The binder covers a stretch of β-sheet on its target, a pyrimidine/purine nucleoside phosphorylase from Pseudomonadota. This surface offers a strand edge, a patch of nonpolar side chains and acidic residues nearby. The 67-residue minibinder pairs its first strand with that edge and lays its first helix across the patch.

Target sequence: MPRWLKKTLGVILPTDKPLTFETHVSEKIEIISGKCFIKRDQSEETEVYHPGEFFTVPANSRFNMQSTEVVDYICHLE

Starting binder: PNIIRILRILRPYAEYLARVLGKKKVFYVKFTYDEEGEPEVEVEVEDEEEEEEELAEFLLLLLAAAA

Predicted structure:
Amino acid sequence: MPRWLKKTLGVILPTDKPLTFETHVSEKIEIISGKCFIKRDQSEETEVYHPGEFFTVPANSRFNMQSTEVVDYICHLE
Amino acid sequence: PNIIRILRILRPYAEYLARVLGKKKVFYVKFTYDEEGEPEVEVEVEDEEEEEEELAEFLLLLLAAAA
Repeated sequence: MPRWLKKTLGVILPTDKPLTFETHVSEKIEIISGKCFIKRDQSEETEVYHPGEFFTVPANSRFNMQSTEVVDYICHLE
Repeated sequence: PNIIRILRILRPYAEYLARVLGKKKVFYVKFTYDEEGEPEVEVEVEDEEEEEEELAEFLLLLLAAAA
């Protein structure tokens, strides 16, 4: 049985600076609304995700999220 | 829980706070839950930790009233 029983529903507002997030467990993040930009720690690449897309973040890691519009998302925590 | 129903509360609340407090001062609102744990909410605004807790408490009341 999967252990993805804990979920976070979030709404992120557009900001002038990226928001920094840190993980304690692995997370799967699904974008519901809005286009968002992700930059992982130790990476120079900016990733772009659109509604219906998802990405994963390893446990004990750090990433930035920024948007030019309001973003709704679902996060599944391991 | 019904994800769409919860987002339809979270999003207007976030947008309302941005209108009242200033668009650049509100970073996010979040609602976390599992099957057996207490629900948790978080509101992040610029430089106002005490206000964040009050805003989060009001969000919890909104979510409970909609349940």

Every structure and binding outcome here is computed, with no measurement behind it. Each variant is made by editing the running best, initially the starting binder.

## Variant 1

Problem: True or false: p.Lys24Glu, p.Lys30Val, p.Phe31Asn and p.Glu35Gln together weaken predicted binding.

Solution: True, by a wide margin, and no reliable pose emerges. Binder loop residue Lys24 ordinarily forms a salt bridge with target Asp16, which glutamate could repel. Asparagine, a poor strand former, might also loosen position 31's backbone pairing with target Leu9. No single edit can be blamed.

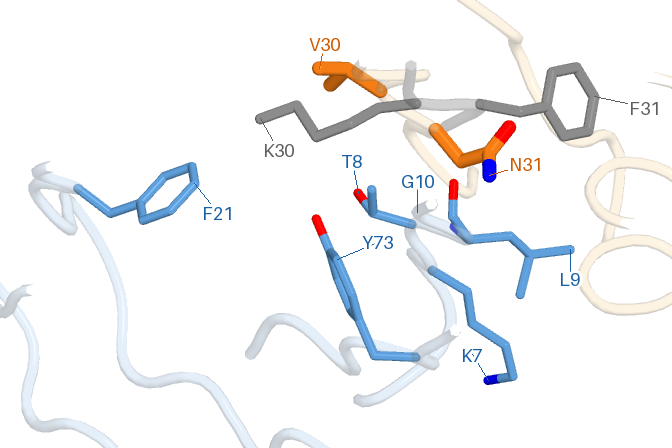
Edits p.Lys30Val and p.Phe31Asn near target Thr8 and Leu9, with old side chains gray, new ones orange and target residues blue. Only one of the repeated predictions is pictured each time, with dashes for its possible hydrogen bonds; the text goes by what most predictions agree on, which may be fewer bonds.

## Variant 2

Problem: I need a binder at least as good as the running best. Does p.Lys23Val clear that bar?

Solution: No, it is predicted to fall far short. In the binder's loop, Lys23 only grazes target Pro14, and valine brushes Leu13, Pro14 and Thr15. Binder Tyr28 gains contact with target Leu19, but binder Lys24 stops packing against target Asp16, suggesting that the branched valine shifts the loop.

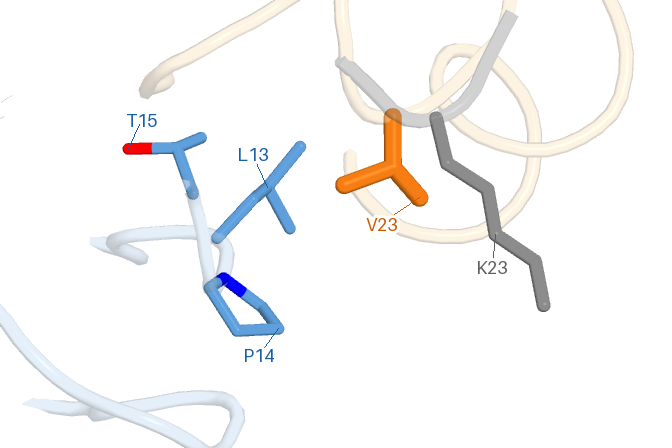
Edit p.Lys23Val beside target Leu13, Pro14 and Thr15.

## Variant 3

Problem: Following p.Arg11Ile, how does the binder compare with the running best?

Solution: Its predicted binding is much worse. From the binder's first helix, Arg11 rests against target Val70 and forms a salt bridge with Asp72. Isoleucine has neither the reach nor the charge, which may explain why the variant cannot be placed with confidence.

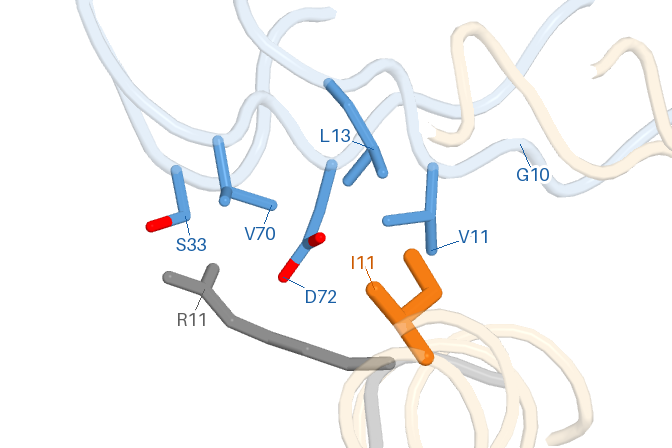
Edit p.Arg11Ile near target Val70 and Asp72.

## Variant 4

Problem: True or false: combining p.Leu7Asn, p.Lys23Met, p.Val26Leu and p.Glu35Leu lowers predicted affinity.

Solution: True, sharply, and the docking becomes uncertain. Binder Leu7 lightly touches target Leu9, Val11 and Ile32, a greasy setting that probably disfavors asparagine. The other edits alter binder loops, including Val26 against target Leu13, and could also contribute.

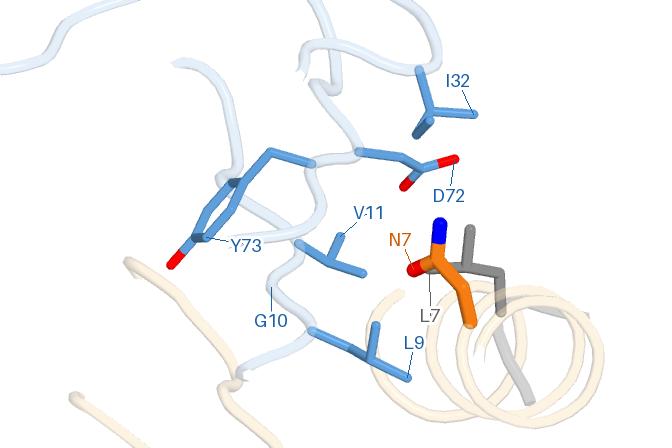
Edit p.Leu7Asn among target Leu9, Val11 and Ile32.

## Variant 5

Problem: Does a variant with p.Leu7Ile and p.Val29Ala at least match the running best?

Solution: No, it is predicted to bind far worse, with no dependable pose. Binder strand residue Val29 meets target Val11 through both a backbone hydrogen bond and packing. Alanine offers less surface, while isoleucine branches close to the helix backbone at position 7. Either could spoil the fit.

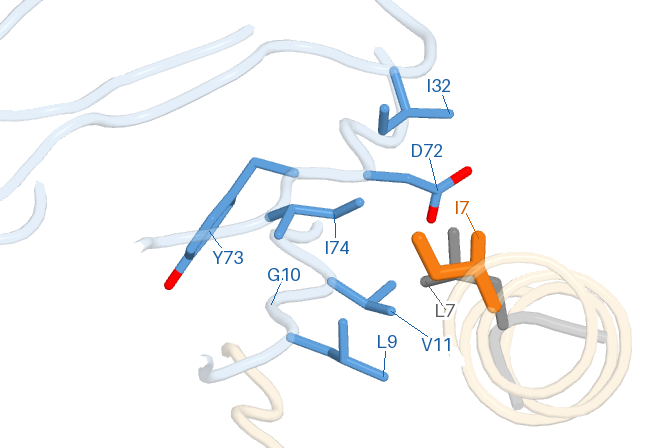
Edit p.Leu7Ile near target Leu9, Ile32 and Ile74.

## Variant 6

Problem: After p.Leu10Val, p.Lys24Arg, p.Tyr28His and p.Lys30Arg, how does the binder fare?

Solution: Modelled binding is much poorer, and its geometry is unresolved. Both arginines preserve charge, but the other edits shrink binder side chains that cover nonpolar surface: Leu10 on target Leu9, and Tyr28 on target Ile12 and Phe21. Lost packing is one plausible cause.

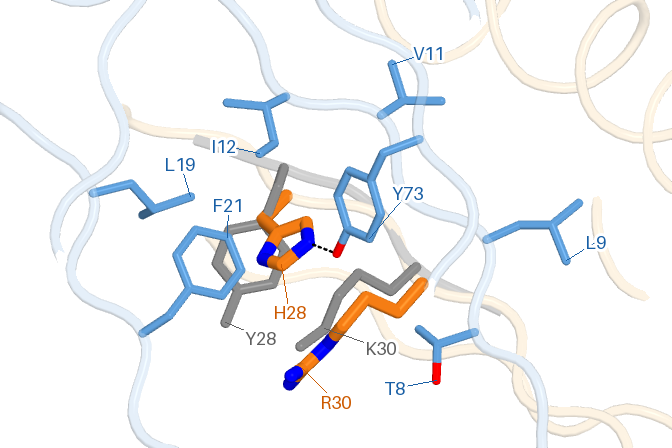
Edits p.Tyr28His and p.Lys30Arg near target Thr8, Ile12 and Phe21.

## Variant 7

Problem: True or false: p.Leu10Ala makes a weaker predicted binder.

Solution: True, much weaker, with no trustworthy placement. The binder's helix uses Leu10 to cover target Leu9. Alanine suits helices, so the likelier trouble is that its lone methyl group leaves a gap in the hydrophobic packing.

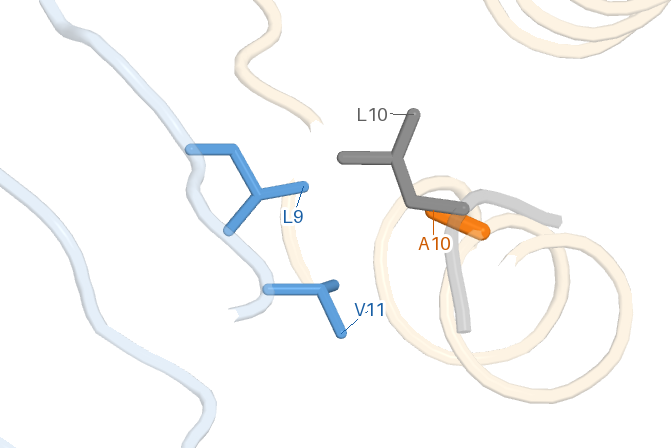
Edit p.Leu10Ala beside target Leu9 and Val11.

## Variant 8

Problem: I need to match or beat the running best. Does p.Phe27Lys deliver?

Solution: Yes, its predicted binding is better. This binder strand position keeps its backbone hydrogen bond to target Leu13 and its packing against Leu19, though no longer against Thr15. Lysine's hydrocarbon stem may supply enough packing while its charge suits nearby target Asp16, but no new salt bridge appears. The edit is carried forward.

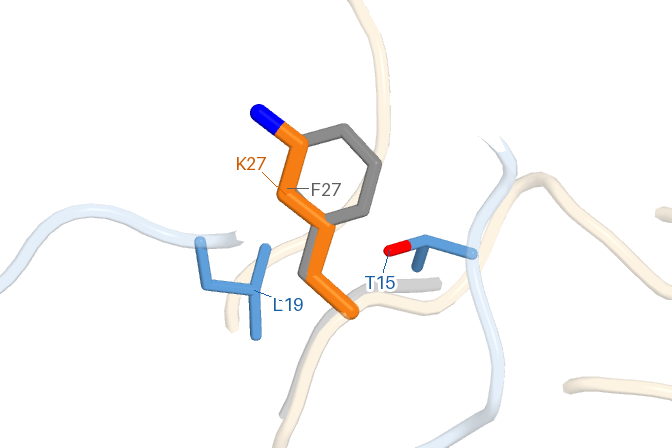
Edit p.Phe27Lys beside target Thr15 and Leu19.

## Variant 9

Problem: Following p.Arg11Gln and p.Ala14Val, where does the binder stand against the running best?

Solution: Far behind in predicted binding, without a clear pose. Neutral glutamine cannot reproduce binder Arg11's salt bridge to target Asp72, and valine adds bulk where binder Ala14 meets target Val11. This pair cannot separate the two possible causes.

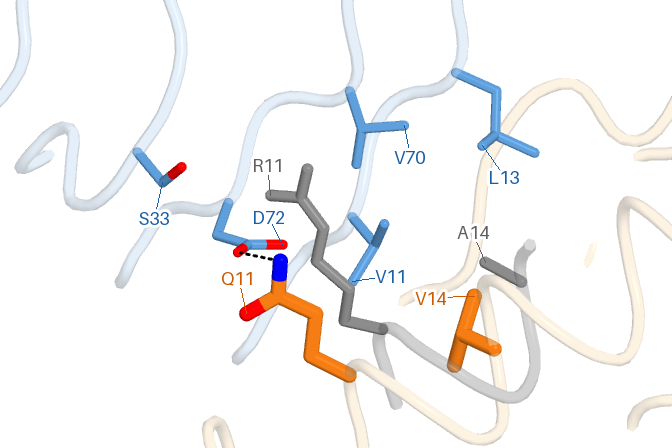
Edits p.Arg11Gln and p.Ala14Val near target Val11, Val70 and Asp72.

## Variant 10

Problem: True or false: p.Tyr33Phe reduces predicted affinity.

Solution: True, greatly, leaving the complex ill defined. At the end of the binder's first strand, Tyr33 pairs with the backbone of target Lys7 and lies against Lys7 and Leu9. Phenylalanine removes only the hydroxyl, so these contacts do not explain the loss.

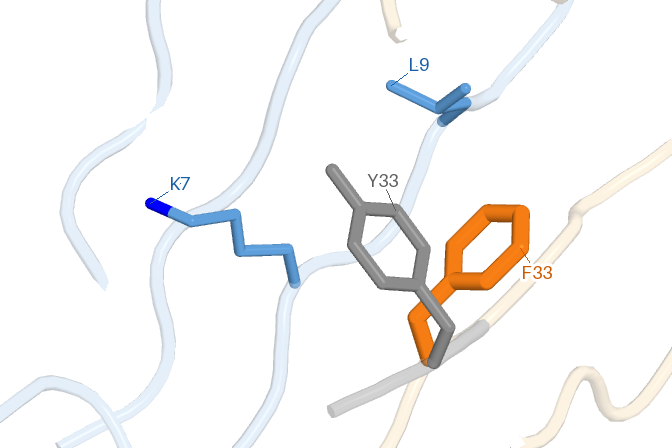
Edit p.Tyr33Phe beside target Lys7 and Leu9.

## Variant 11

Problem: With the running best as the bar, does p.Ala18Ser reach it?

Solution: Yes, the predictions are about level. Alanine and serine both just skim target Leu13 from the binder's helix, so a small polar group seems tolerable at this fringe. The edit is not kept.

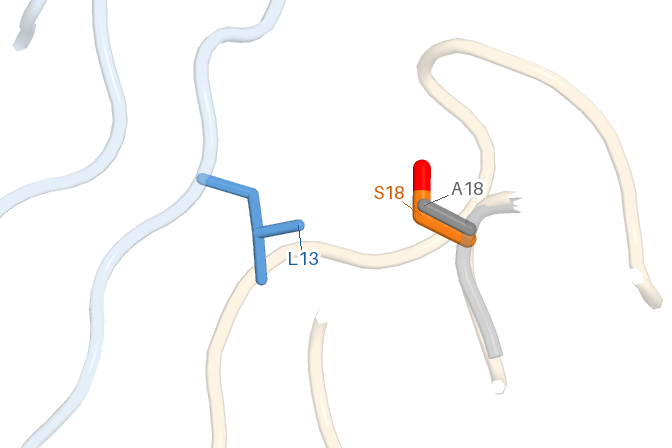
Edit p.Ala18Ser near target Leu13.

## Variant 12

Problem: How does the binder compare after p.Ile6Asp and p.Lys24Val?

Solution: It is expected to bind much worse, and its position is uncertain. Aspartate puts a charge where binder Ile6 covers nonpolar target Leu9, while valine cannot form binder Lys24's salt bridge to target Asp16. Both may be costly.

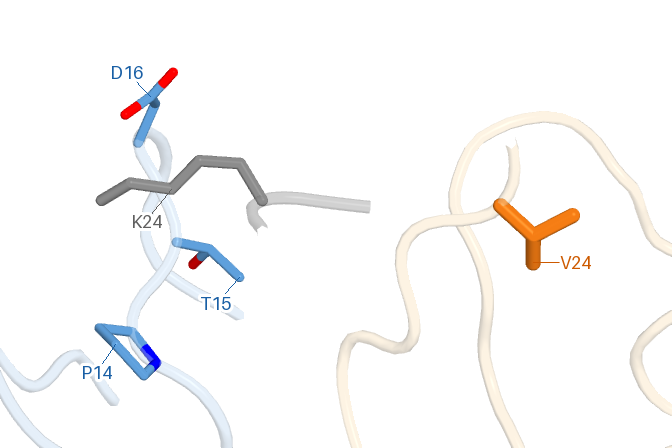
Edit p.Lys24Val near target Pro14, Thr15 and Asp16.

## Variant 13

Problem: True or false: p.Ala14Val alone weakens modelled binding.

Solution: True, severely, and no convincing pose remains. Binder Ala14 sits against target Val11, apparently with little room to spare, and valine is also less comfortable in a helix. This edit could account for Variant 9, leaving the effect of p.Arg11Gln unknown.

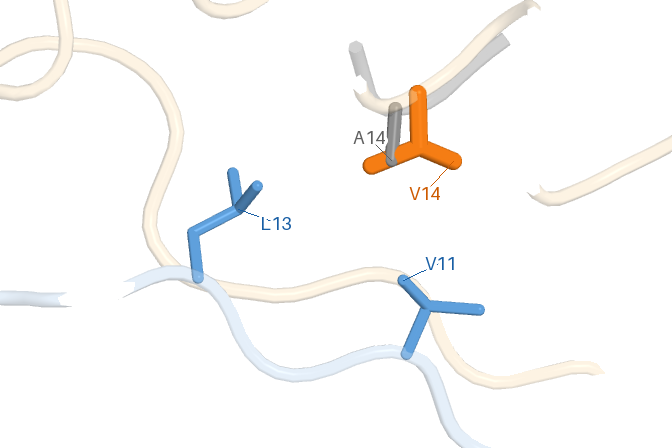
Edit p.Ala14Val beside target Val11 and Leu13.

## Variant 14

Problem: I need something no worse than the running best. Does p.Ile3Pro with p.Lys30Ser qualify?

Solution: Yes, and it is predicted to surpass it. Proline, often tolerated at a helix's start, keeps position 3 against target Leu9 and Ile74. On the binder's strand, serine trades Lys30's packing against target Thr8 and Phe21 for glancing contacts. Binder Leu7 now settles onto target Leu9 and Asp72, suggesting a better seated helix. Neither edit can be credited alone, and both are carried forward.

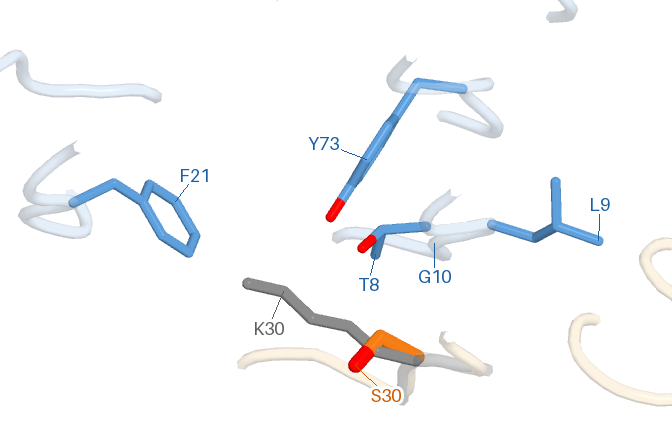
Edit p.Lys30Ser near target Thr8, Gly10 and Phe21.

## Variant 15

Problem: Following p.Tyr33Phe in this new running best, how does binding compare?

Solution: It is again predicted to be far worse, with unreliable docking. Phenylalanine should be able to keep binder Tyr33's contacts with target Lys7 and Leu9, so the cause remains unclear.

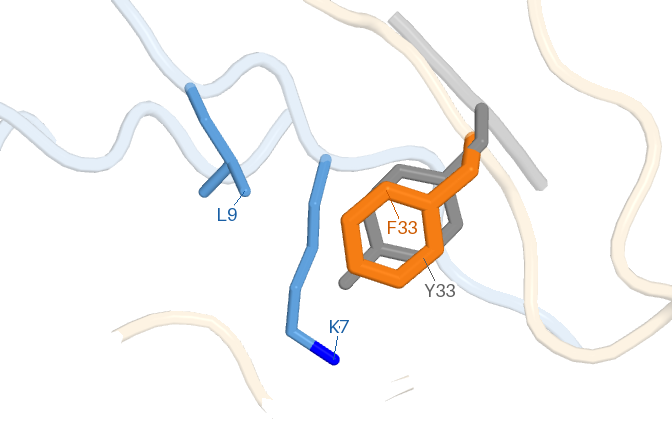
Edit p.Tyr33Phe with target Lys7 and Leu9.

## Variant 16

Problem: True or false: p.Phe31Tyr makes predicted binding weaker.

Solution: False; it barely shifts. Binder Tyr31 retains the backbone hydrogen bond to target Leu9 and adds packing against it, without evident benefit. Either aromatic ring seems to suit this strand position, and the running best stays unchanged.

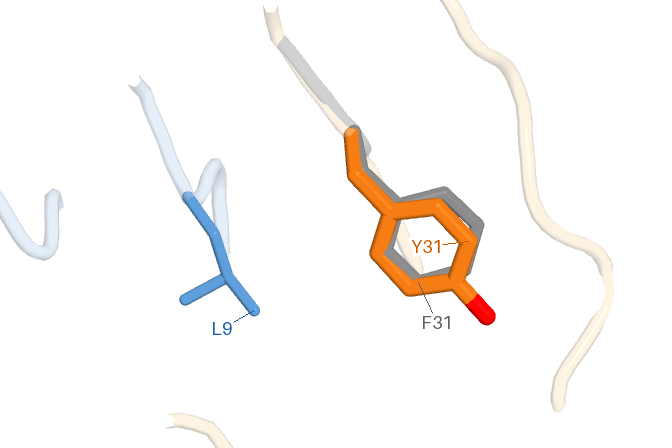
Edit p.Phe31Tyr beside target Leu9.

## Variant 17

Problem: Does combining p.Ile6Thr, p.Phe31Tyr, p.Tyr33Phe and p.Glu44Ala meet the standard of the running best?

Solution: Yes, predicted binding improves. Binder Thr6, polar but bearing a methyl group, still rests on target Leu9. Binder Tyr31 and Phe33 keep their backbone bonds, with Phe33 lying against target Lys7 and Leu9 as tyrosine does. Position 44, in the binder's second strand, has no lasting target contact before or after.

These contacts do not explain the gain. Still, p.Tyr33Phe is tolerated in this company after twice failing alone, so its effect appears to depend on context. All four edits are carried forward.

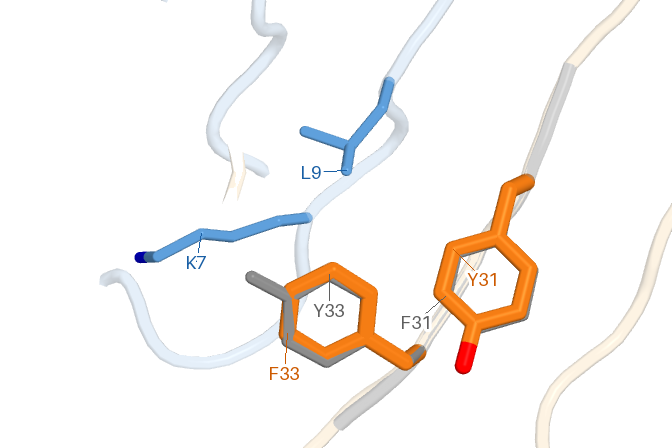
Edits p.Tyr33Phe and p.Phe31Tyr near target Lys7 and Leu9.

## Variant 18

Problem: After p.Leu10Tyr, p.Ala14Val, p.Val29Phe and p.Thr32Asp, how does the binder measure up?

Solution: Computed binding is far worse, with no settled pose. Three edits add bulk around target Leu9 and Val11, including p.Ala14Val, already harmful alone. Aspartate may also disturb binder Thr32's hydrogen bond to target Thr8 and its packing against Lys6.

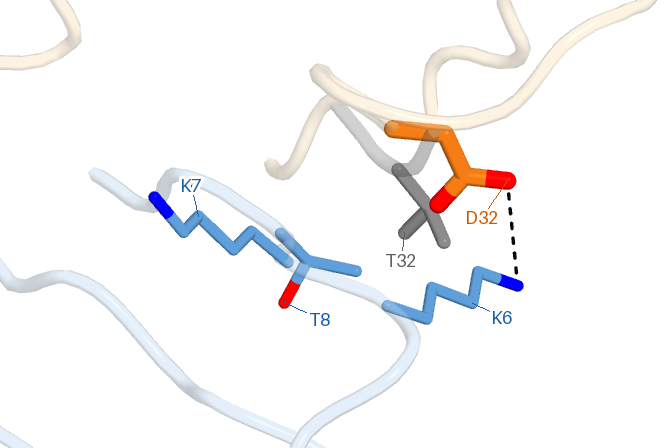
Edit p.Thr32Asp beside target Lys6, Lys7 and Thr8.

## Variant 19

Problem: True or false: p.Glu46Lys with p.Phe58Glu lowers predicted affinity.

Solution: False; it stays about the same. Binder loop residue Lys46 comes within grazing distance of target Asp16 but forms no salt bridge. Position 58, in the binder's second helix, makes no consistent target contact either way. Both seem peripheral, and neither edit is kept.

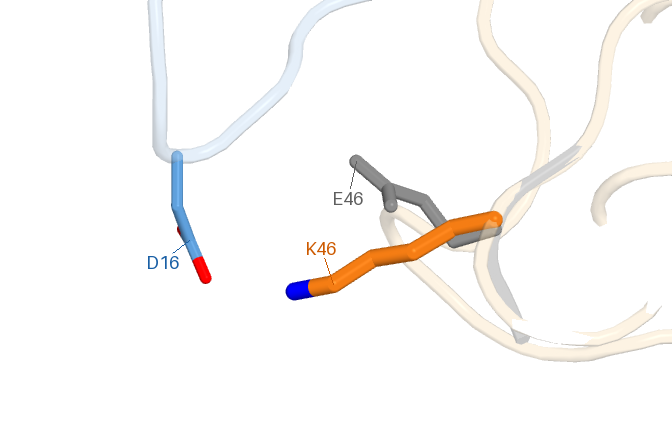
Edit p.Glu46Lys near target Asp16.

## The design as a whole

The overall best is Variant 17, predicted to bind far better than the start, with a confidently modelled interface. It carries p.Ile3Pro, p.Ile6Thr, p.Phe27Lys, p.Lys30Ser, p.Phe31Tyr, p.Tyr33Phe and p.Glu44Ala.

Final binder: PNPIRTLRILRPYAEYLARVLGKKKVKYVSYTFDEEGEPEVEVAVEDEEEEEEELAEFLLLLLAAAA

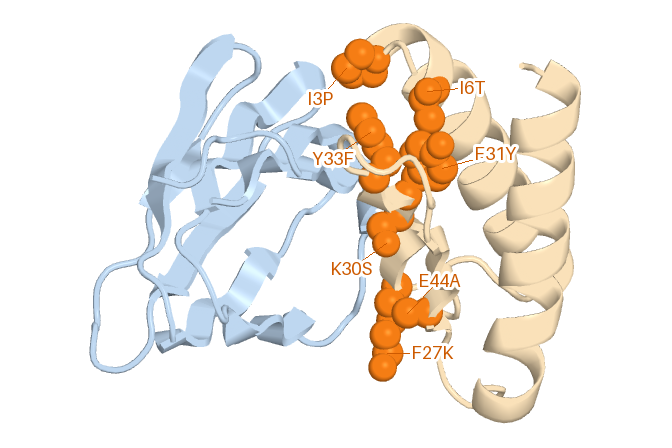
The final complex, with the target pale blue, the binder pale orange and side chains that differ from the start as orange spheres.

The predictions favor a binder strand whose positions 27, 29, 31 and 33 pair with the backbone of target Leu13, Val11, Leu9 and Lys7, respectively. Along it, they prefer lysine to phenylalanine at 27 and accept aromatic rings at 31 and 33, with the choice at 33 depending on context. The best binder also keeps Val29, Tyr28 against target Ile12 and Phe21, and Thr32 hydrogen-bonded to target Thr8.

On the binder's helix, they favor uncharged side chains at 3 and 6 and leucines at 7 and 10 around target Leu9, with a small alanine at 14 against target Val11. Binder Arg11 and Lys24 supply positive charges for target Asp72 and Asp16. The changes to avoid are removing those charges, shrinking binder Leu10, placing valine at 14 or 23 and, on evidence from combined edits only, bringing aspartate or asparagine onto the nonpolar patch.